Biochemist: The target is a cupin domain-containing protein from the TACK group.

Target sequence: MQVEKLFSSDKSIVLLNSNDRRIGIVLLKPGENVGFHGEGAFEEKLYILRGRGKVIIGDVEREFDEGEIVQINSCKHDVINCGNDILIYVYDCKVKH

Starting nanobody: EVQLLESGGGLVQPGGSLRLSCAASGRFSSNYIMGWFRQAPGKGREFVATILGGSNYAYYGDSVKGRFTISRDNSKNTAYLQMNSLRAEDTAVYYCAAKEDGRYTSLGRLPDAYWGQGTQVTVSS

Predicted starting complex, target first:
């Protein structure tokens, strides 16, 4: 059995990246954002493991909290951490063709 | 290659107001994300406010929401932090930060962002 540190650095971790599916882990410190993204057709779920934040689509925002699942479909969006604690979530993005 | 110069700090009474400025120079453009962080003695750095490039969408830390407003003037490459209803707990060194916009922007992470030298804000009781 080996044990390794997942978040010894403050970066996102890619778990799967294929033509049809992208899965990874994002860690955002207070005040950080992912950057607007979301090209093409897709269905994406964000599984909020720790912290809280907001999803931004244009001028619209939607808050989320720990323990929630956020569904994002085929739109440009950003994710921000406006709290005082780290935000950790898993994304699972199914690319549509 | 980006230099940030903060100004506007000082001593103010509780309930008062201050406006901080952060002038950017060098290879800077309107697509840069700009923001403010603060650090009180004996505490870690705290997120205060960010204004995104392009859209100018702004967001704030919980402790300052409703009291502070971030804005920018792209013709002067300057971000502003209007601080109203100041409290003793707002006493800190305030740092400006900037980073070019992109996926996984790391405004709050050293060494990925440009940082100013800081300006002291003191709210005396």
């Amino acid at each position: 059995m080996q044990v390794e540190k997942l978040f010894s650095s403050d970066k996102s971790i890619v778990l799967l990246n294929s033509n049809d599916r992208r899965i990874g882990i994002v860690l955002l410190k207070p005040g950080e954002n992912v950057g607007f993204h979301g090209e093409g057709a897709f269905e994406e779920k964000l599984y909020i493991l720790r912290g809280r934040g907001k999803v931004i689509i244009g001028d619209v925002e939607r808050e989320f909290d720990e323990g929630e699942i956020v569904q994002i479909n085929s739109c440009k969006h950003d994710v921000i951490n406006c709290g005082n604690d780290i935000l950790i979530y898993v994304y699972d993005c199914k690319v549509k063709h | 290659e980006v230099q940030l110069l903060e100004s506007g700090g000082g001593l103010v009474q509780p309930g008062g107001s201050l406006r901080l400025s952060c002038a950017a120079s060098g290879r800077f453009s309107s697509n840069y994300i700009m923001g403010w962080f603060r650090q009180a003695p004996g505490k870690g750095r705290e997120f205060v406010a960010t204004i995104l490039g392009g859209s100018n969408y702004a967001y704030y830390g919980d402790s300052v929401k409703g009291r502070f407003t971030i804005s920018r003037d792209n013709s002067k490459n300057t971000a502003y932090l209007q601080m109203n209803s100041l409290r003793a707990e707002d006493t800190a060194v305030y740092y400006c930060a900037a980073k070019e916009d992109g996926r996984y922007t790391s405004l709050g992470r050293l060494p990925d962002a440009y940082w100013g030298q800081g300006t002291q804000v003191t709210v005396s009781s």

Structural biologist: Every structure and effect on binding here comes from computation, not measurement.

Biochemist: The first trial is p.Leu52Val/p.Tyr104Asn, numbering each chain sequentially. Binder Leu52 in CDR2 rests against target Asn33; Tyr104 in CDR3 contacts target Ser12 and Val34, pairing backbones with the latter. How would you characterise the outcome?

Structural biologist: Impaired binding is predicted, with no reliable pose. Smaller side chains may sacrifice packing, but either mutation could be responsible.

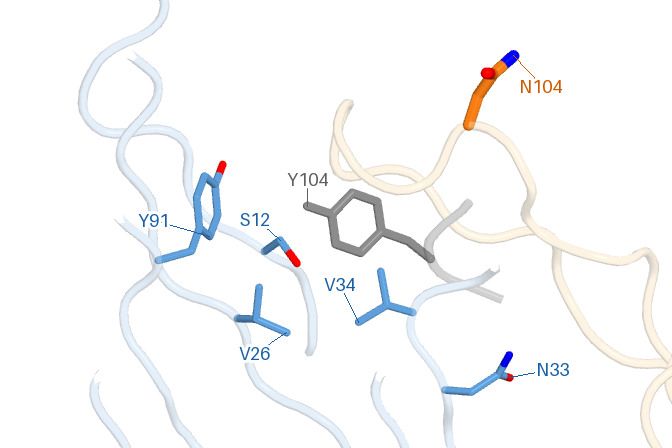
Mutation p.Tyr104Asn near target Ser12 and Val34, with the old side chain gray, the new orange and target residues blue. Each close-up shows one of several predicted models, with close polar atoms joined by dashes; the text counts only contacts that most of the models share.

Biochemist: Binder Tyr57 in CDR2 touches target Ile56 and hydrogen-bonds to Glu61. Does p.Tyr57Arg improve binding?

Structural biologist: No, predicted binding worsens, and the pose is uncertain. Arginine could pair with glutamate, but apparently cannot replace the ring's packing.

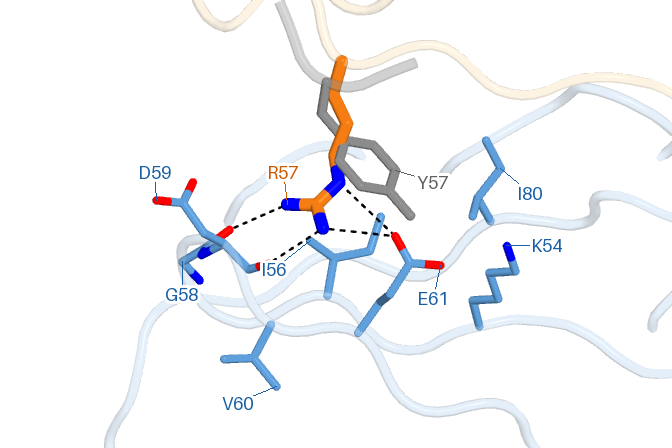
Mutation p.Tyr57Arg near target Ile56 and Glu61.

Biochemist: Does binding survive p.Tyr57Arg/p.Tyr104Glu intact, replacing the rings against target Ile56 and Val34?

Structural biologist: No, it is predicted to weaken. No dependable pose emerges; charged groups probably suit these hydrophobic neighbours poorly.

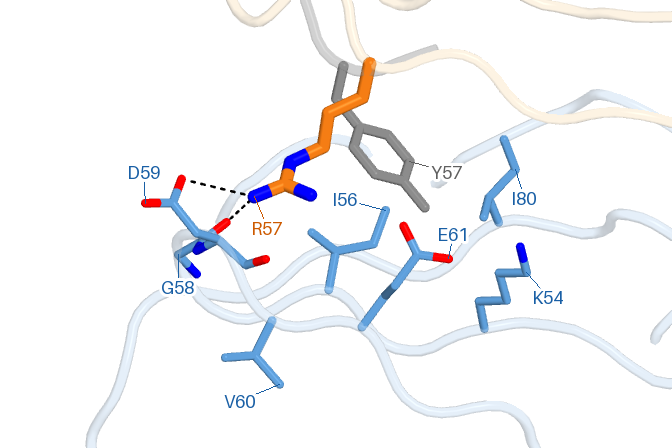
Mutation p.Tyr57Arg beside target Lys54, Ile56 and Glu61.

Biochemist: Binder Thr105 in CDR3 grazes target Val34. Does p.Thr105Asn compromise binding relative to the starting design?

Structural biologist: No, it's a predicted improvement, and is kept. Asn105 finds no stable partner and binder Tyr104 loses its packing against target Val34, so the contacts don't explain the gain.

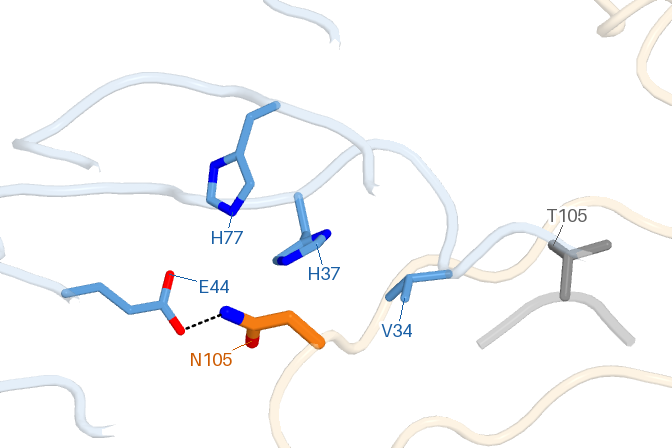
Mutation p.Thr105Asn near target Val34 and His37.

Biochemist: Binder Asn105 has no lasting contact, and neighbouring Ser106 brushes target Val14. What is the outcome of p.Asn105Leu/p.Ser106Phe?

Structural biologist: Weaker predicted binding. The loop may not accommodate the added hydrophobic bulk, though there is no trustworthy pose to check.

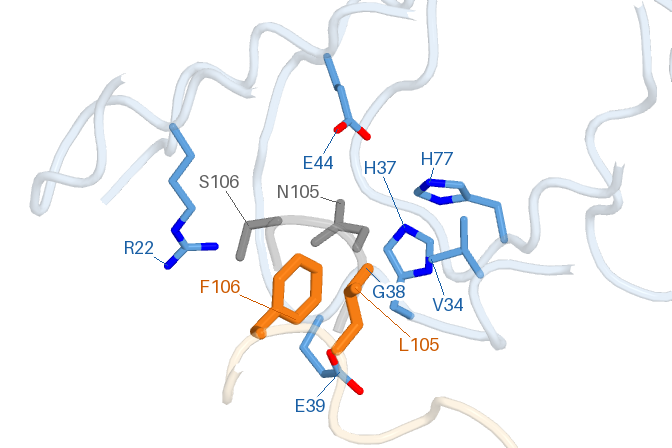
Mutations p.Asn105Leu/p.Ser106Phe near target Val34 and His37.

Biochemist: Binder Thr50 in CDR2 hydrogen-bonds to target Gly31's backbone, while CDR3's Arg103 and Tyr104 skim target Val34. Does p.Thr50Asn/p.Arg103Phe/p.Tyr104Leu improve binding?

Structural biologist: No, computed binding is far worse. Without a credible pose, I cannot apportion the loss.

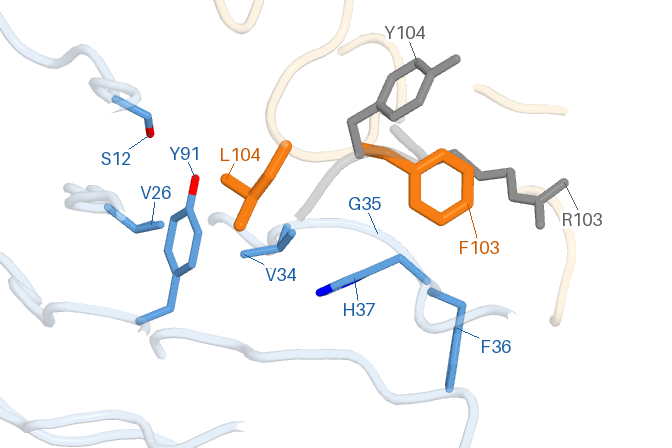
Mutations p.Arg103Phe/p.Tyr104Leu near target Val34, Phe36 and His37.

Biochemist: In CDR3, Asp101 sits near target Asp78, a like charge, and Gly108's backbone hydrogen-bonds to target Ser12. Does binding survive p.Asp101Glu/p.Gly108Tyr?

Structural biologist: Yes, and it is predicted to improve, so both carry forward. The pose shifts: Glu101 hydrogen-bonds to target Phe36's backbone, Tyr108 meets target Gly31, and binder Arg103 and Tyr104 bond to target Val34's backbone. Glutamate's longer reach may help despite the lingering repulsion, but neither mutation is tested alone.

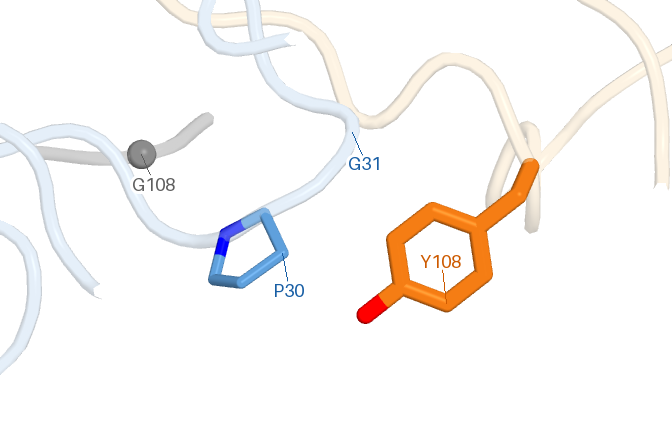
Mutation p.Gly108Tyr near target Pro30 and Gly31.

Biochemist: Binder Gly54 in CDR2 grazes target Phe36, whose backbone holds binder Glu101, and Tyr57 lies against target Ile56 and Ile80. Does p.Gly54Ile/p.Tyr57Met/p.Glu101Trp compromise binding relative to the best design so far?

Structural biologist: Yes, severely in the prediction, leaving the pose unresolved. Losing the tyrosine ring or glutamate's hydrogen bond could contribute.

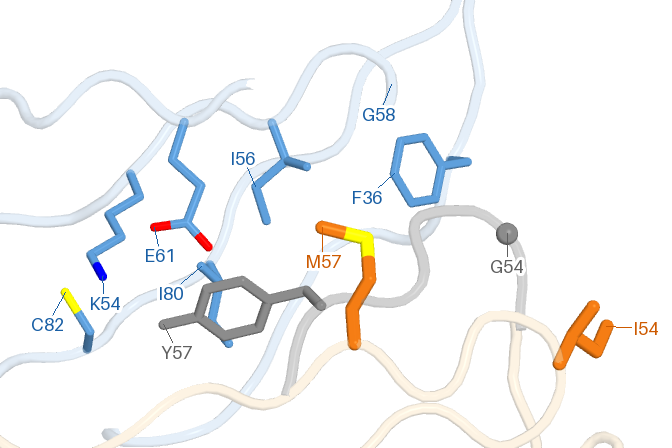
Mutations p.Gly54Ile/p.Tyr57Met near target Phe36, Ile56 and Ile80.

Biochemist: In CDR3, Asn105 now hydrogen-bonds to target Asn33, while binder Leu107 and Tyr108 contact target Gly31. How does p.Asn105Lys/p.Leu107Trp/p.Tyr108Leu fare?

Structural biologist: Modelled binding is impaired. The binder moves, Lys105 disengages, and Trp107 reaches target Val26 and Val34. That packing seemingly cannot repay the lost hydrogen bonds.

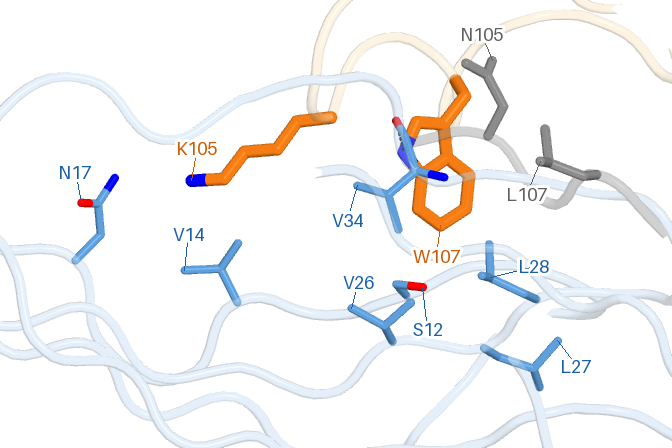
Mutations p.Asn105Lys/p.Leu107Trp near target Val26 and Val34.

Biochemist: Ser55 in CDR2 contacts target Ile56; in CDR3, Ser106 brushes target Gly31 and Glu32, and Tyr108 rests on that glycine. Does p.Ser55Val/p.Ser106Asn/p.Tyr108Gly improve binding?

Structural biologist: Yes, as modelled, and all three stay. Val55 nestles against target Phe36, Ile56 and Asp78, while binder Asn56 gains hydrogen bonds to target Gly58 and Asp59. Asn106 and the restored Gly108 make only glancing contact, so valine's hydrophobic fit is a plausible, unproven cause.

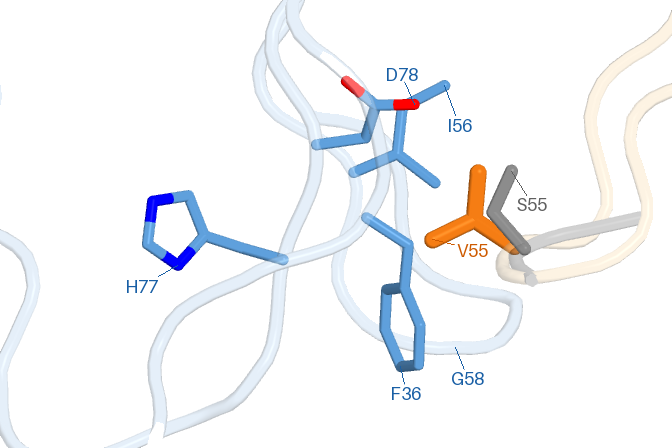
Mutation p.Ser55Val near target Phe36, Ile56 and Asp78.

Biochemist: Binder Asn56 makes those bonds, whereas Arg109 in CDR3 lacks a regular partner. Does binding survive p.Asn56Gly/p.Arg109Thr intact?

Structural biologist: No, it is expected to weaken greatly. Neither replacement engages, and binder Val55 leaves target Phe36 and Ile56 as the pose changes. Glycine may loosen CDR2.

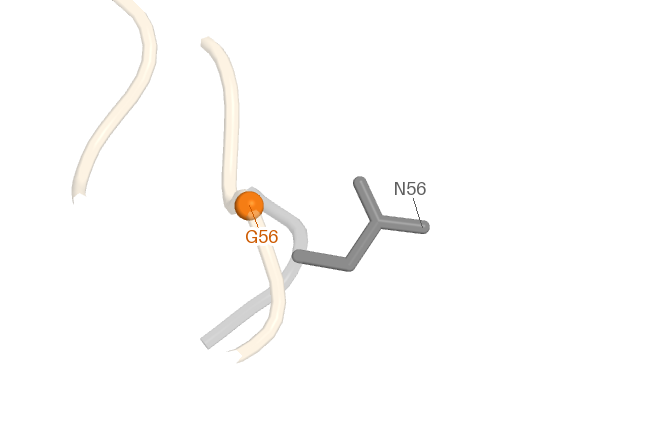
Mutation p.Asn56Gly, with the old binder laid onto the new pose.

Biochemist: Binder Leu52 and Tyr57 touch target Ile80, while Tyr104 packs against target Leu28 and Val34 and hydrogen-bonds to Ser12. Does p.Leu52Phe/p.Tyr57Leu/p.Tyr104Phe compromise binding?

Structural biologist: Yes, the predicted loss is large, with no convincing pose. Hydrophobicity alone seems insufficient; shape or the tyrosine hydroxyls may matter.

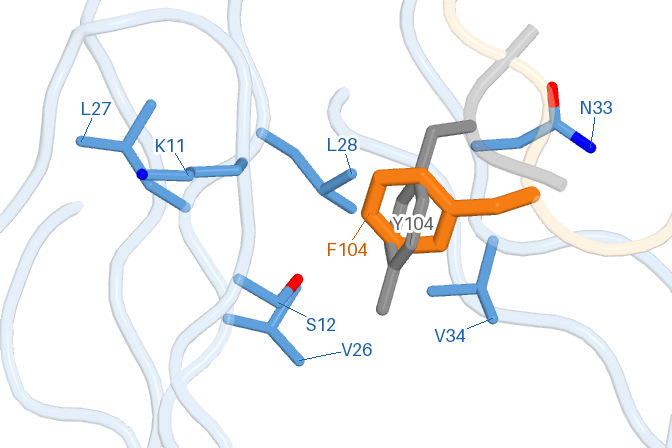
Mutation p.Tyr104Phe near target Ser12, Leu28 and Val34.

Biochemist: Binder Gly54 skims target Phe36, Val55 sits against that ring, and Asn106 brushes target Gly31 and Glu32. How would you characterise p.Gly54Arg/p.Val55Thr/p.Asn106Tyr?

Structural biologist: Greatly impaired binding, by prediction. All three replacements pack against the target, but binder Asn56 loses its hydrogen bonds. Added polarity beside the phenylalanine may unsettle CDR2.

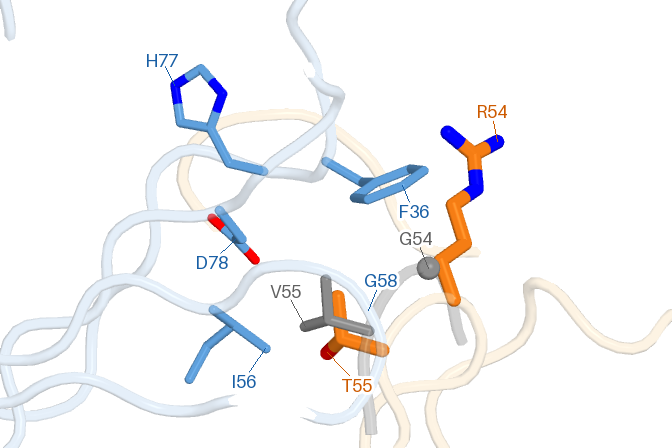
Mutations p.Gly54Arg/p.Val55Thr near target Phe36 and Ile56.

Biochemist: Asn31 in CDR1 and Glu100 in CDR3 lack stable contacts, and binder Gly54 still skims target Phe36. Does p.Asn31Ser/p.Gly54Tyr/p.Glu100Arg improve binding?

Structural biologist: Yes, predicted binding improves, making this the best design so far. Tyr54 lies against target Phe36, while binder Ser31 and Arg100 remain unengaged. Aromatic packing may explain it, though indirect effects of the others are possible.

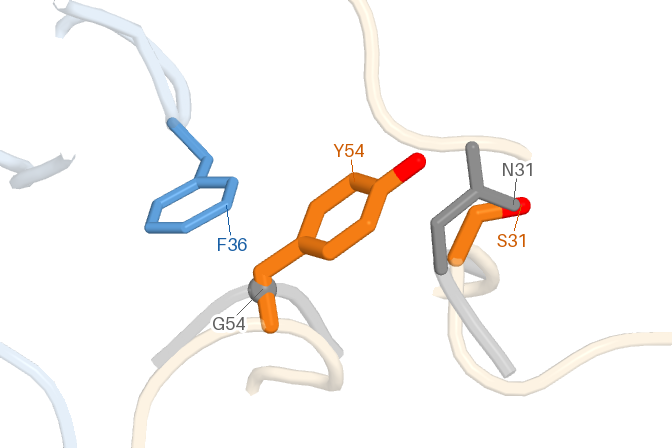
Mutations p.Asn31Ser/p.Gly54Tyr, shown with target Phe36.

Biochemist: Binder Tyr54 and Val55 contact target Phe36, and Asn105 bonds to target Asn33. Does binding survive p.Tyr54Arg/p.Val55Ser/p.Asn105Thr intact?

Structural biologist: No, computed binding falls sharply. The binder shifts and none of the replacements holds a contact, probably because hydrophobic packing and hydrogen bonding are disrupted together.

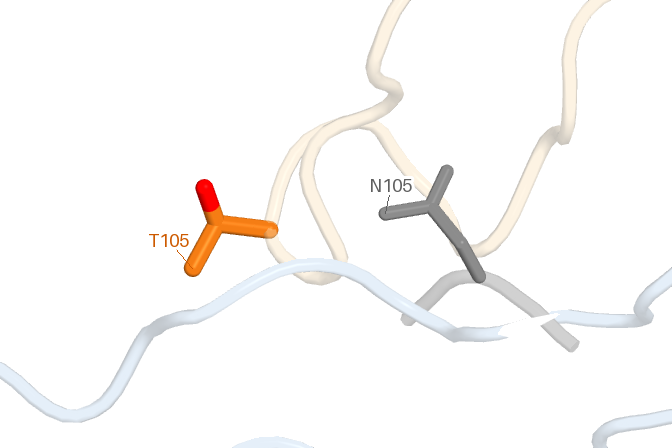
Mutation p.Asn105Thr, with the old binder laid onto the new pose.

Biochemist: Binder Arg103 lightly touches target Val34, Gly35 and His37; binder Tyr104 sits among target Lys11, Ser12, Leu28 and Val34. Does p.Arg103His/p.Tyr104Met compromise binding?

Structural biologist: Yes, heavily in the model. In an altered pose, His103 stays peripheral, Met104 meets target Val26, and backbone pairing with target Asn33 disappears. The tyrosine ring may be what positions this loop.

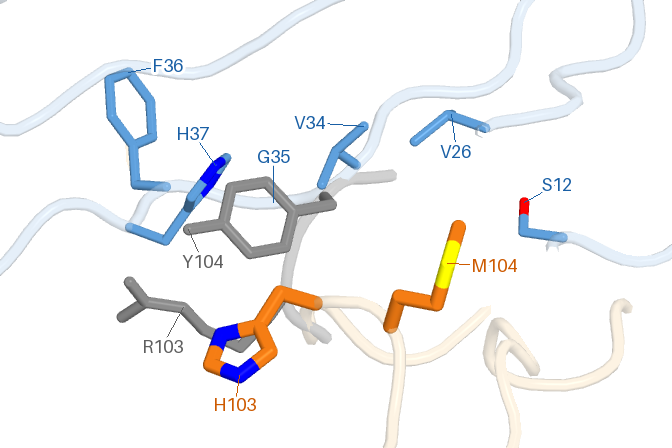
Mutations p.Arg103His/p.Tyr104Met near target Val26, Val34 and His37.

Biochemist: Binder Tyr57 covers target Ile56 and Ile80, and Asn105 holds target Asn33. Does p.Tyr57Leu/p.Asn105Gln improve binding?

Structural biologist: No, predicted binding is much worse, and placement is uncertain. Leucine lacks the flat ring, and glutamine's extra length may misplace its amide.

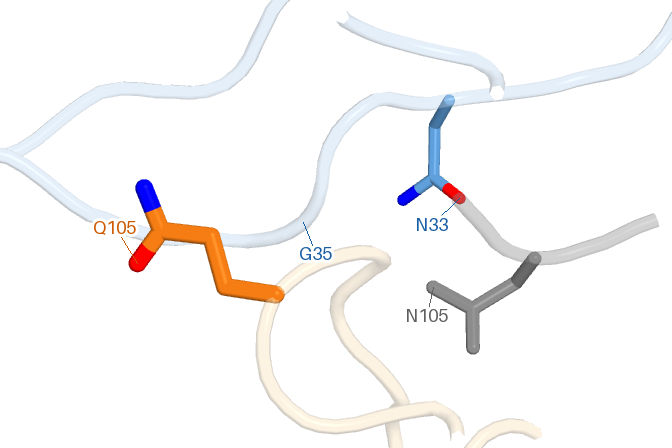
Mutation p.Asn105Gln near target Asn33 and Gly35.

Biochemist: Does binding survive p.Tyr54Lys/p.Tyr57Arg, replacing the rings against target Phe36, Ile56 and Ile80?

Structural biologist: No, it is predicted to weaken drastically, with no reliable pose. Flexible, charged side chains probably cover this hydrophobic patch poorly.

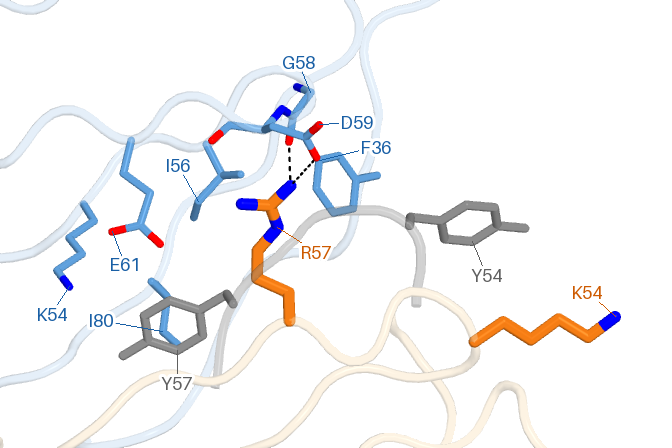
Mutations p.Tyr54Lys/p.Tyr57Arg near target Phe36, Ile56 and Ile80.

Biochemist: Which design is best overall?

Structural biologist: The one carrying p.Asn31Ser/p.Gly54Tyr/p.Ser55Val/p.Glu100Arg/p.Asp101Glu/p.Thr105Asn/p.Ser106Asn. It has a confidently modelled interface and far better predicted binding than the start.

Final sequence: EVQLLESGGGLVQPGGSLRLSCAASGRFSSSYIMGWFRQAPGKGREFVATILGYVNYAYYGDSVKGRFTISRDNSKNTAYLQMNSLRAEDTAVYYCAAKREGRYNNLGRLPDAYWGQGTQVTVSS

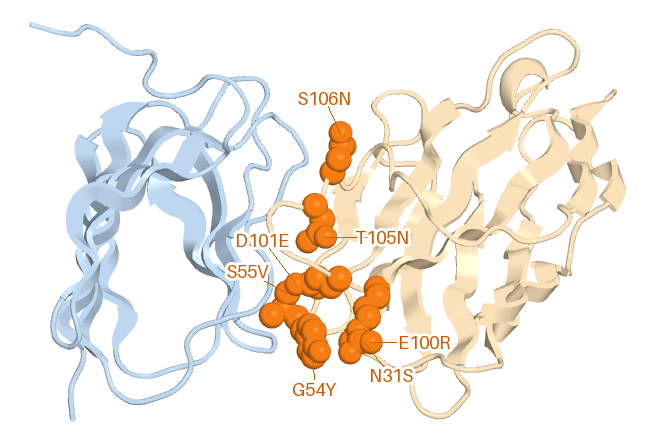
The final complex, with target pale blue, binder pale orange and side chains differing from the start as orange spheres.

Biochemist: What does this target want from a binder?

Structural biologist: The predictions favor hydrophobic packing from CDR2 and backbone pairing from CDR3. In CDR2, aromatic Tyr54 and Tyr57 and compact, nonpolar Val55 cover the target's Phe36, Ile56 and Ile80, while binder Asn56 pairs backbones with target Gly58.

In CDR3, aromatic Tyr104, the short amide Asn105 and aliphatic Leu107 follow the target backbone from Gly31 to Val34, and the long carboxylate of binder Glu101 reaches target Phe36's backbone.

The predictions argue against charged or aliphatic replacements for binder Tyr57 and Tyr104, polar residues at 55, positive charge at 54, glycine at 56 and longer side chains at 105. Only the cost of p.Tyr57Arg and the benefit of p.Thr105Asn are seen in isolation; the other preferences are inferred from combined mutations.